Interviewer: The target is an integrase/recombinase from Bacillaceae, possibly one domain of it: MKNNDFQELLQNFFLKWMMGQKKVSPSTIQAYKDTFRILLKYMNEEHGVKAISISMEAIDADAIIGFLHYLENNRRNTFRTVNNRLAAIKSFMEYVSYECPEYSGTVRKIKAIPFRK

The starting minibinder is: SKKSQEKFLDFLASEDDEDFDKEEFLDNFDLDSPDDLVVYKMILYFLLAAALSGSASKKDKKIAKKAAKVYKKYF

Predicted structure:
Amino acid sequence: MKNNDFQELLQNFFLKWMMGQKKVSPSTIQAYKDTFRILLKYMNEEHGVKAISISMEAIDADAIIGFLHYLENNRRNTFRTVNNRLAAIKSFMEYVSYECPEYSGTVRKIKAIPFRK
Amino acid sequence: SKKSQEKFLDFLASEDDEDFDKEEFLDNFDLDSPDDLVVYKMILYFLLAAALSGSASKKDKKIAKKAAKVYKKYF
């Protein structure tokens, strides 16, 4: 499980997936970096979980839905911005499903979260 | 290692603060440690992405260039 913890998966998502495999723009890298910075702050403020202690089990559909409501209500983000943040999270979860098939159920639930309109 | 992972997370938490000295932060890495080197590479790519997207200050671009030279010496 050490190669499959959240912190390792996030590092490898950026290094191996985003930067190494996909042809993503620098702007996309920055937007995704910002999304995870905000998500980690949210998890600490709402759930009292320090970033180093976040487990993959804590990143479930209910947590992500709560994060989207936080973006809308507390940060007053537009639906466009909220949807961009959700897209980054879905991209990470897709990477997780490739690396860790045991999380496929959680990944499917998060990918099913509808974009706002 | 958890120590190296904390450096990555500390960068994310601090990087948008105007008082955060990125150059001093990067100077505290142990580049003979494989775990530190991986985190250093990731931070370097974030800095390069900021420079290429047009969001980096002149100071941050110089830091990215210096860090790239340091990193390359270890490969």

Designer: Every structure and binding outcome here is a prediction from a modeled interface, not a measurement.

Interviewer: What does M42L+S53T+S55K do? In the binder's third helix, M42 touches target Q11 and L15, and T53's predecessor, S53, touches target P26 and S27. Loop residue S55 grazes target Q30.

Designer: Predicted affinity increases, and this mutant becomes the parent sequence. L42 adds target M19, T53 keeps the same partners, and K55 makes no lasting contact. Leucine may fit that hydrophobic patch better, though no mutation is isolated.

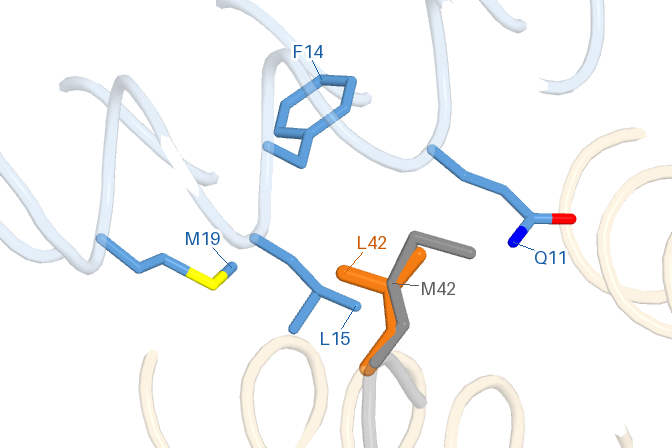
M42L beside target Q11, F14, L15 and M19, with the old side chain gray, the new one orange and target residues blue. These views use one predicted model apiece and draw its polar contacts as dashes; the text counts only contacts that most of the models share.

Interviewer: And Y45R? This third-helix tyrosine rests against target M19.

Designer: It is predicted to be neutral, so the parent stays. Arginine still reaches M19, suggesting that its aliphatic stem can replace the ring.

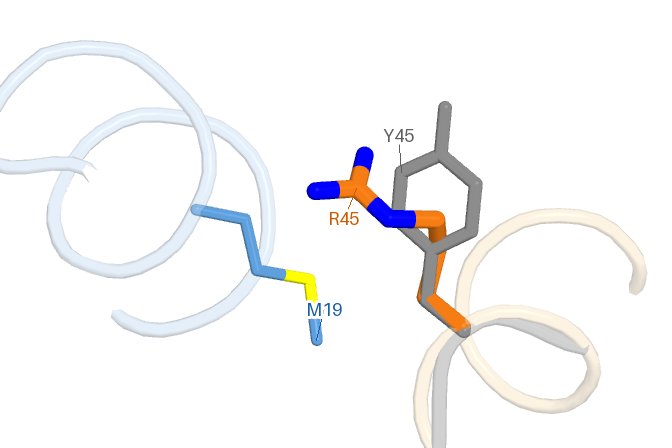
Y45R with target M19.

Interviewer: What about E15D+V39H+F46A? Loop residue E15 forms salt bridges with target K33 and R37. In helix three, V39 brushes target Q11, while F46 contacts target F14, M19, I29 and K33 and hydrogen-bonds to Q30 through backbone.

Designer: Predicted affinity decreases sharply, and the binder cannot be placed reliably. Removing a large ring from a hydrophobic patch is a plausible cause, but the other mutations may contribute.

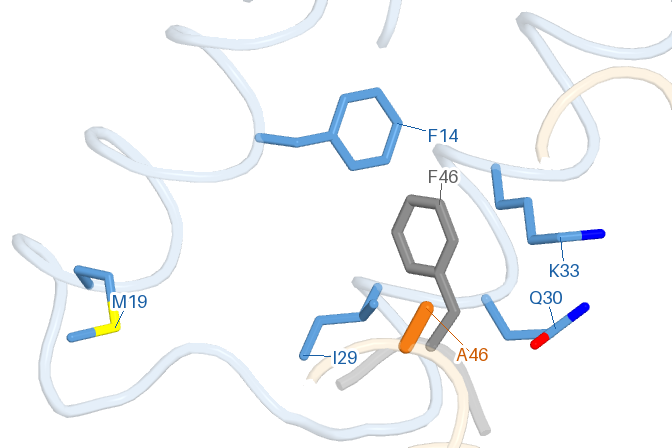
F46A with target F14, M19, I29, Q30 and K33.

Interviewer: How does L12Y+Y45M fare? L12, in helix one, lies against target K33, and Y45 against target M19.

Designer: It ranks far lower. Y12 hydrogen-bonds to K33's backbone and reaches target R37, and M45 shifts to target F14 and M18. Binder D16 loses its salt bridge to target K41, so the bulkier residue at 12 may displace the neighboring loop.

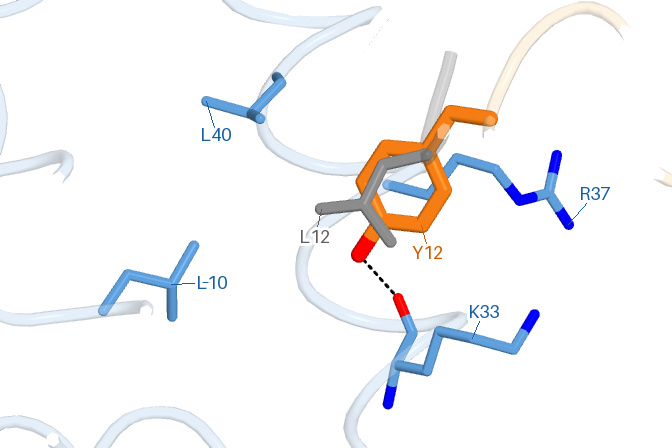
L12Y with target L10, K33, R37 and L40.

Interviewer: Take Q5L, in helix one, where glutamine touches target Q7.

Designer: This is predicted to be beneficial and joins the parent sequence. L5 spans target N4, Q7, E8 and Q11, and binder L12 gains target F36 and R37. Leucine probably covers the carbon portions of those polar side chains.

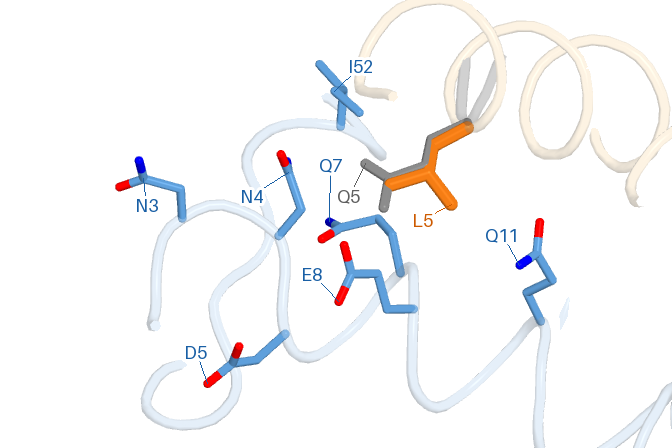
Q5L with target N4, Q7, E8 and Q11.

Interviewer: What about K41R? The binder's K41, in helix three, contacts target L15.

Designer: It is predicted to be tolerated, without displacing the parent. Arginine keeps the contact, presumably because it offers a similar stem and charge.

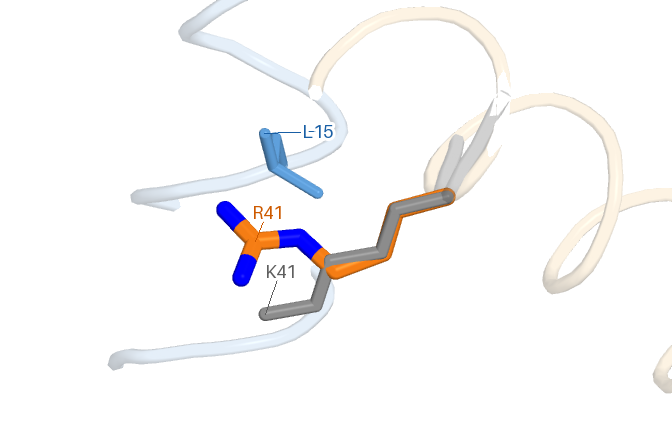
K41R with target L15.

Interviewer: And K41R+F46M, which also replaces the ring lying against target F14, M19, I29 and K33?

Designer: Predicted affinity decreases. M46 keeps F14 and K33 and has a backbone hydrogen bond to target Q30, but loses M19 and I29. Since K41R alone is neutral, F46M is the likely cause: methionine seems unable to fill the ring's space.

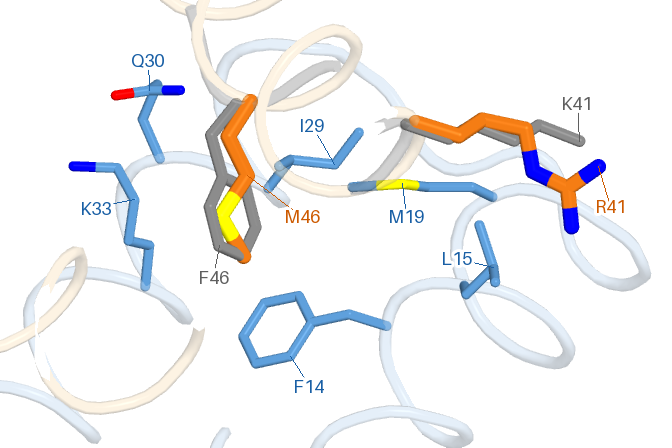
F46M and K41R with target F14, L15, M19, I29 and K33.

Interviewer: What happens with L5Y+A49P? L5 covers target N4, Q7, E8 and Q11, and A49, in helix three, meets target P26, I29 and Q30.

Designer: The pair is predicted to be very damaging. Y5 trades N4 and E8 for target I52, and P49 retains only P26. Proline may distort the helix, though tyrosine could share the blame.

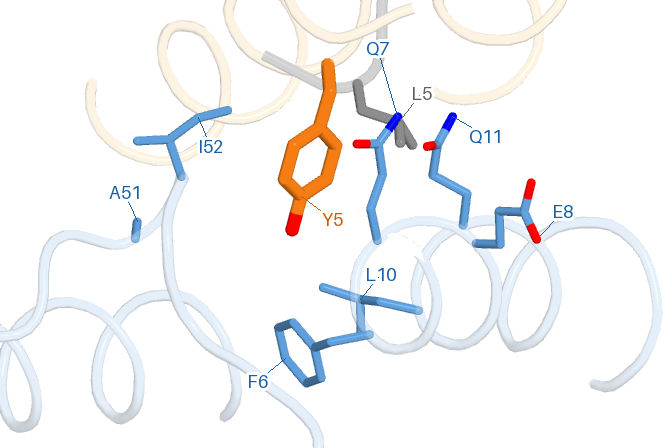
L5Y with target Q7, E8, Q11 and I52.

Interviewer: Consider F8Q+L12Q+L42Y. F8, in helix one, touches target L10 and Q11. L12 touches target K33, F36, R37 and L40, and L42 touches target Q11, L15 and M19.

Designer: This mutant ranks much lower, with no dependable binding geometry. Making two hydrophobic contacts polar while enlarging a third probably disrupts the packing.

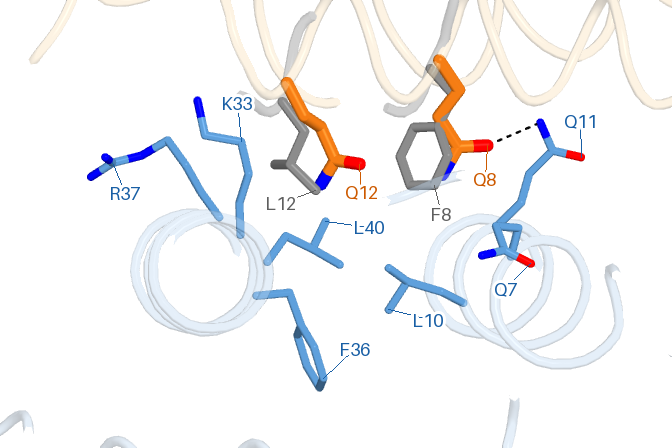
L12Q and F8Q with target L10, Q11, K33, F36, R37 and L40.

Interviewer: How about L9I+F75D? L9, in helix one, meets target Q7, A51 and I52, while the terminal F75 has no stable target contact.

Designer: It is predicted to be advantageous, and both mutations enter the parent sequence. I9 keeps the same partners, D75 stays off the interface, and binder D17 gains a salt bridge to target K41. Added negative charge might suit this basic face, but the contacts do not reveal which mutation helps.

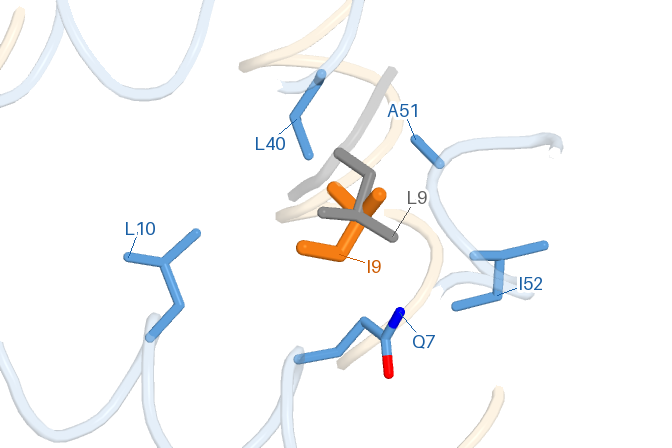
L9I with target Q7, L10, L40, A51 and I52.

Interviewer: And L5F+F46Q+L52W? L5 lies along target N4 to Q11, F46 sits against target F14, M19, I29 and K33, and third-helix L52 touches target P26.

Designer: Predicted affinity decreases steeply. F5 keeps most of its neighbors and W52 keeps P26, but Q46 loses F14, M19 and I29. A polar amide probably suits that patch poorly, although it is not tested alone.

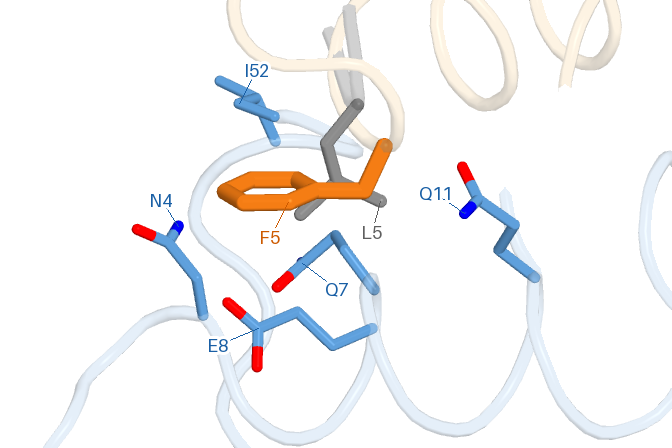
L5F with target N4, Q7, E8, Q11 and I52.

Interviewer: What of L5M+A13Q+A49S? L5 has the same partners, first-helix A13 skims target L40, K41 and A51, and A49 meets target P26, I29 and Q30.

Designer: The set is predicted to be neutral and is not kept. M5 loses Q11, Q13 touches A51, and S49 hydrogen-bonds to Q30. Small gains and losses may cancel.

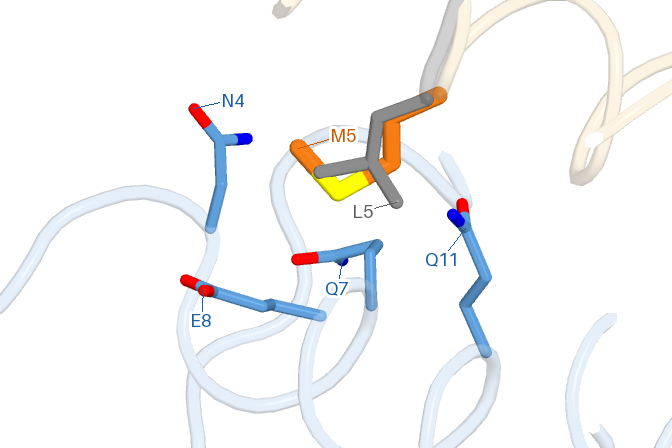
L5M with target N4, Q7, E8 and Q11.

Interviewer: F8Y+F46Y adds a hydroxyl to each ring, one against target L10 and Q11, the other against target F14, M19, I29 and K33. What follows?

Designer: It is predicted to be strongly deleterious, and no trustworthy complex emerges. At least one site may lack room or a hydrogen-bond partner for the hydroxyl.

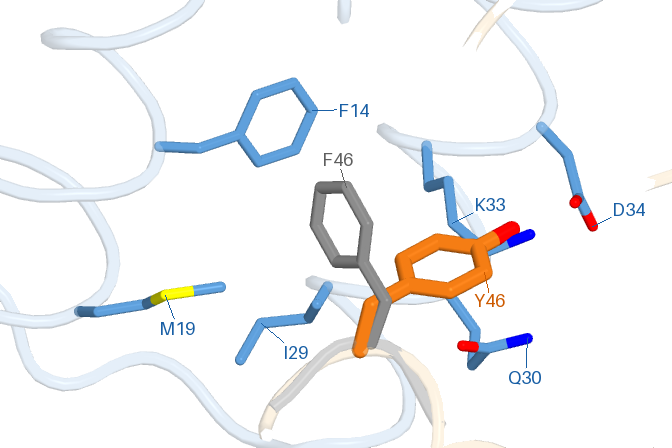
F46Y, laid onto the parent's pose, with target F14, M19, I29, Q30, K33 and D34.

Interviewer: What about A49Q alone, where alanine meets target P26, I29 and Q30?

Designer: Predicted affinity holds about level, and the parent stays. Q49 retains only I29, while binder K41 and L42 gain target M18. The interface seems able to shift around a flexible side chain.

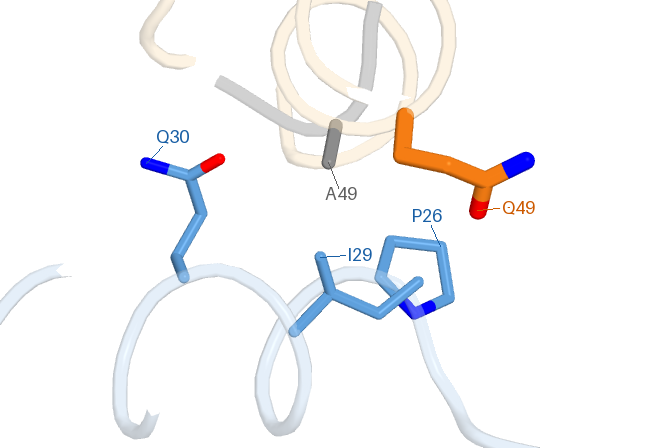
A49Q with target P26, I29 and Q30.

Interviewer: And I9M+E15K+D16T? I9 contacts target Q7, A51 and I52. In the loop, E15 pairs with target K33 and R37, and D16 with target R37 and K41.

Designer: This ranks far lower, and its placement is uncertain. Removing two acids and adding a lysine beside basic target residues probably turns attraction into repulsion, though I9M may also matter.

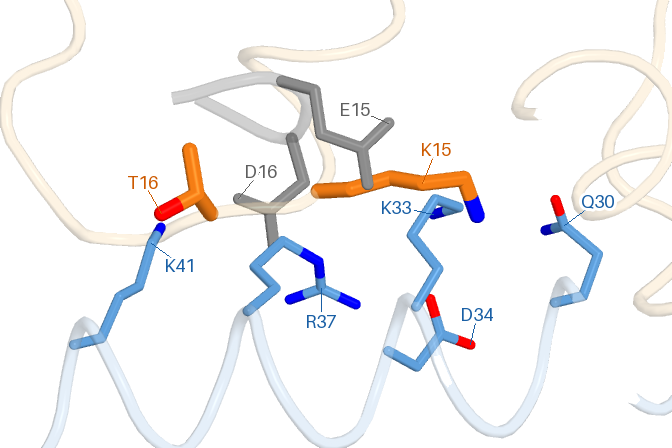
E15K and D16T, laid onto the parent's pose, with target K33, D34, R37 and K41.

Interviewer: How does L12D+L42F+T53W do? L12 touches target K33, R37 and L40, L42 touches target Q11, F14 and M19, and T53 touches target P26 and S27.

Designer: Predicted affinity decreases greatly, leaving no reliable model of the complex. Despite its basic neighbors, position 12 may need a hydrophobic side chain, and the new rings could crowd their sites.

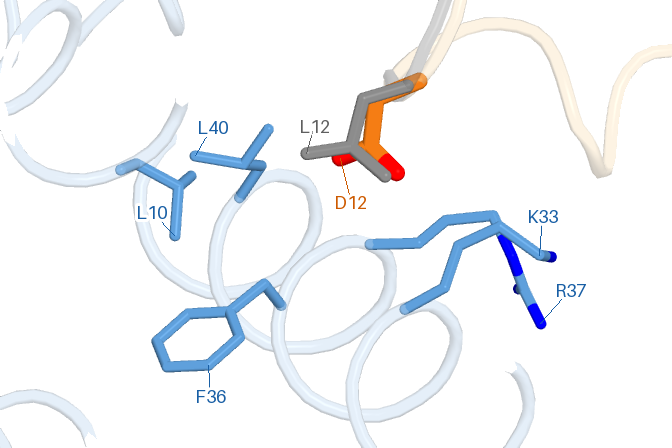
L12D, laid onto the parent's pose, with target L10, K33, F36, R37 and L40.

Interviewer: What does E15G do? The glutamate bridges to target K33 and R37 and sits near target D34.

Designer: It is predicted to be tolerated, with the parent unchanged. G15 makes no persistent contact, while binder A13 gains target L40 and a backbone hydrogen bond to target K41. Those gains, and relief from D34's like charge, may offset the lost salt bridges.

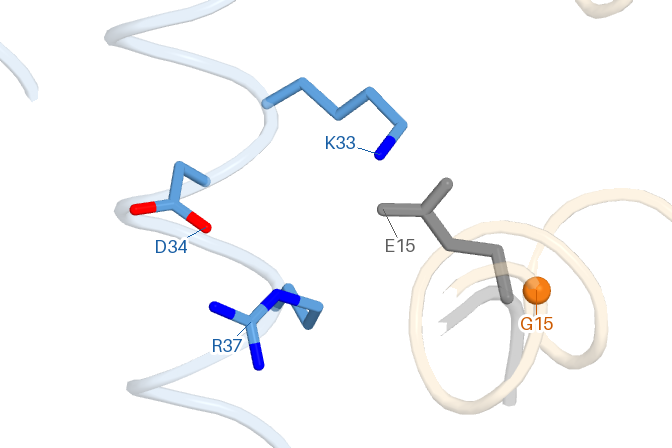
E15G with target K33, D34 and R37.

Interviewer: And L5Q+D16E+L42M? L5 covers target N4, Q7, E8 and Q11, D16 pairs with target R37 and K41, and L42 meets target Q11, F14 and M19.

Designer: It ranks about the same and is not adopted. Q5 keeps only Q7 and E8, E16 touches R37 without either salt bridge, and M42 swaps M19 for target L15. The contacts do not explain why reversing the earlier mutations costs so little.

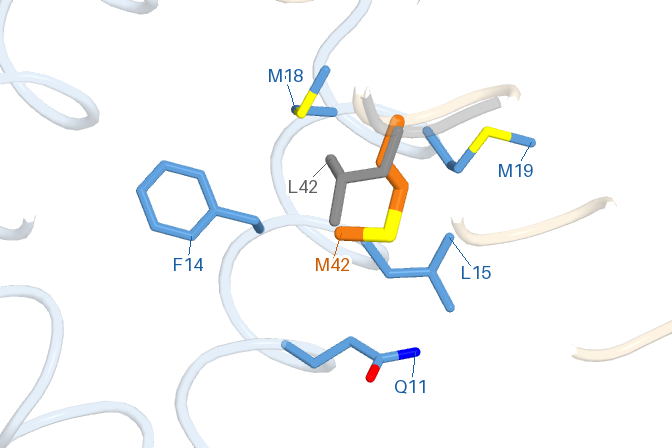
L42M with target Q11, F14, L15, M18 and M19.

Interviewer: What about F8Y+L12W+A49V? F8 touches target L10 and Q11, L12 touches target K33, R37 and L40, and A49 touches target P26, I29 and Q30.

Designer: The combination is predicted to be highly damaging. Y8 loses L10 and hydrogen-bonds to target Q7's backbone, W12 moves toward target L10, F14 and F36, and V49 keeps its partners. Binder L5 and I9 also lose contacts, suggesting that the added bulk shifts helix one.

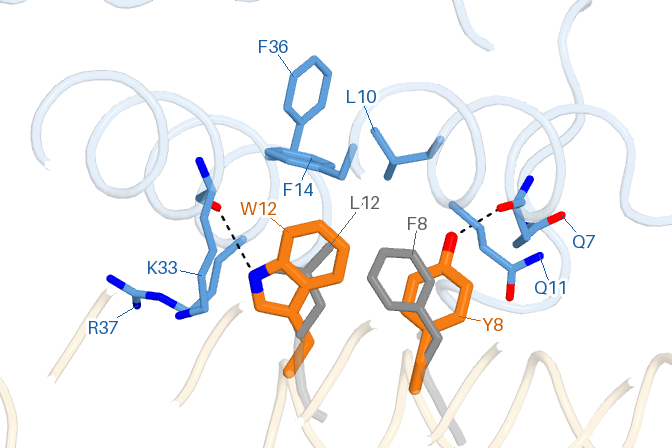
L12W and F8Y with target Q7, L10, Q11, F14, K33 and F36.

Interviewer: Which design comes out best, then?

Designer: The parent sequence carrying Q5L+L9I+M42L+S53T+S55K+F75D, which ranks far above the start and has a confidently predicted interface: SKKSLEKFIDFLASEDDEDFDKEEFLDNFDLDSPDDLVVYKLILYFLLAAALTGKASKKDKKIAKKAAKVYKKYD

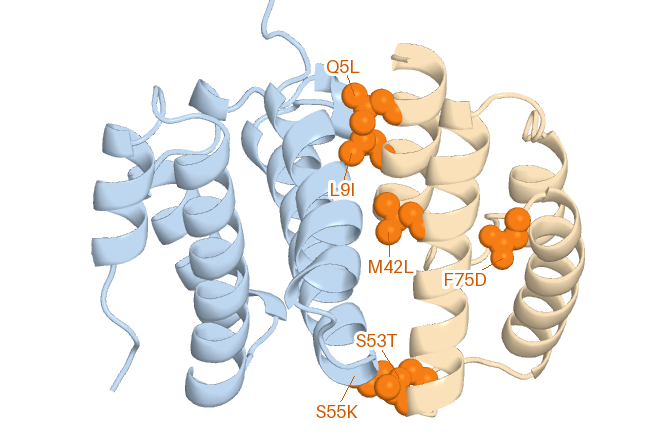
The final complex, with the target pale blue, the binder pale orange and side chains that differ from the start as orange spheres.

Interviewer: What does this target want from a binder?

Designer: The predictions favor two helices presenting closely fitted hydrophobic side chains. Helix three carries phenylalanine at 46 against target F14, M19 and I29, with leucine or methionine at 42. Helix one carries phenylalanine at 8 against target L10, isoleucine at 9 against target A51 and I52, and leucine at 12 against target K33, R37 and L40. Leucine at 5 helps in the single mutant, though methionine and glutamine are tolerated in combinations.

An acidic loop at binder positions 15 to 17 appears to suit target K33, R37 and K41, although E15 itself is dispensable. Binder positions 41 and 45 accept arginine, and 49 accepts serine or glutamine.

The predictions disfavor replacing F46. On the weaker evidence of combined mutations, they also disfavor changing F8 or L12, rings at 5 or 42, proline at 49, and making the acidic loop more positive.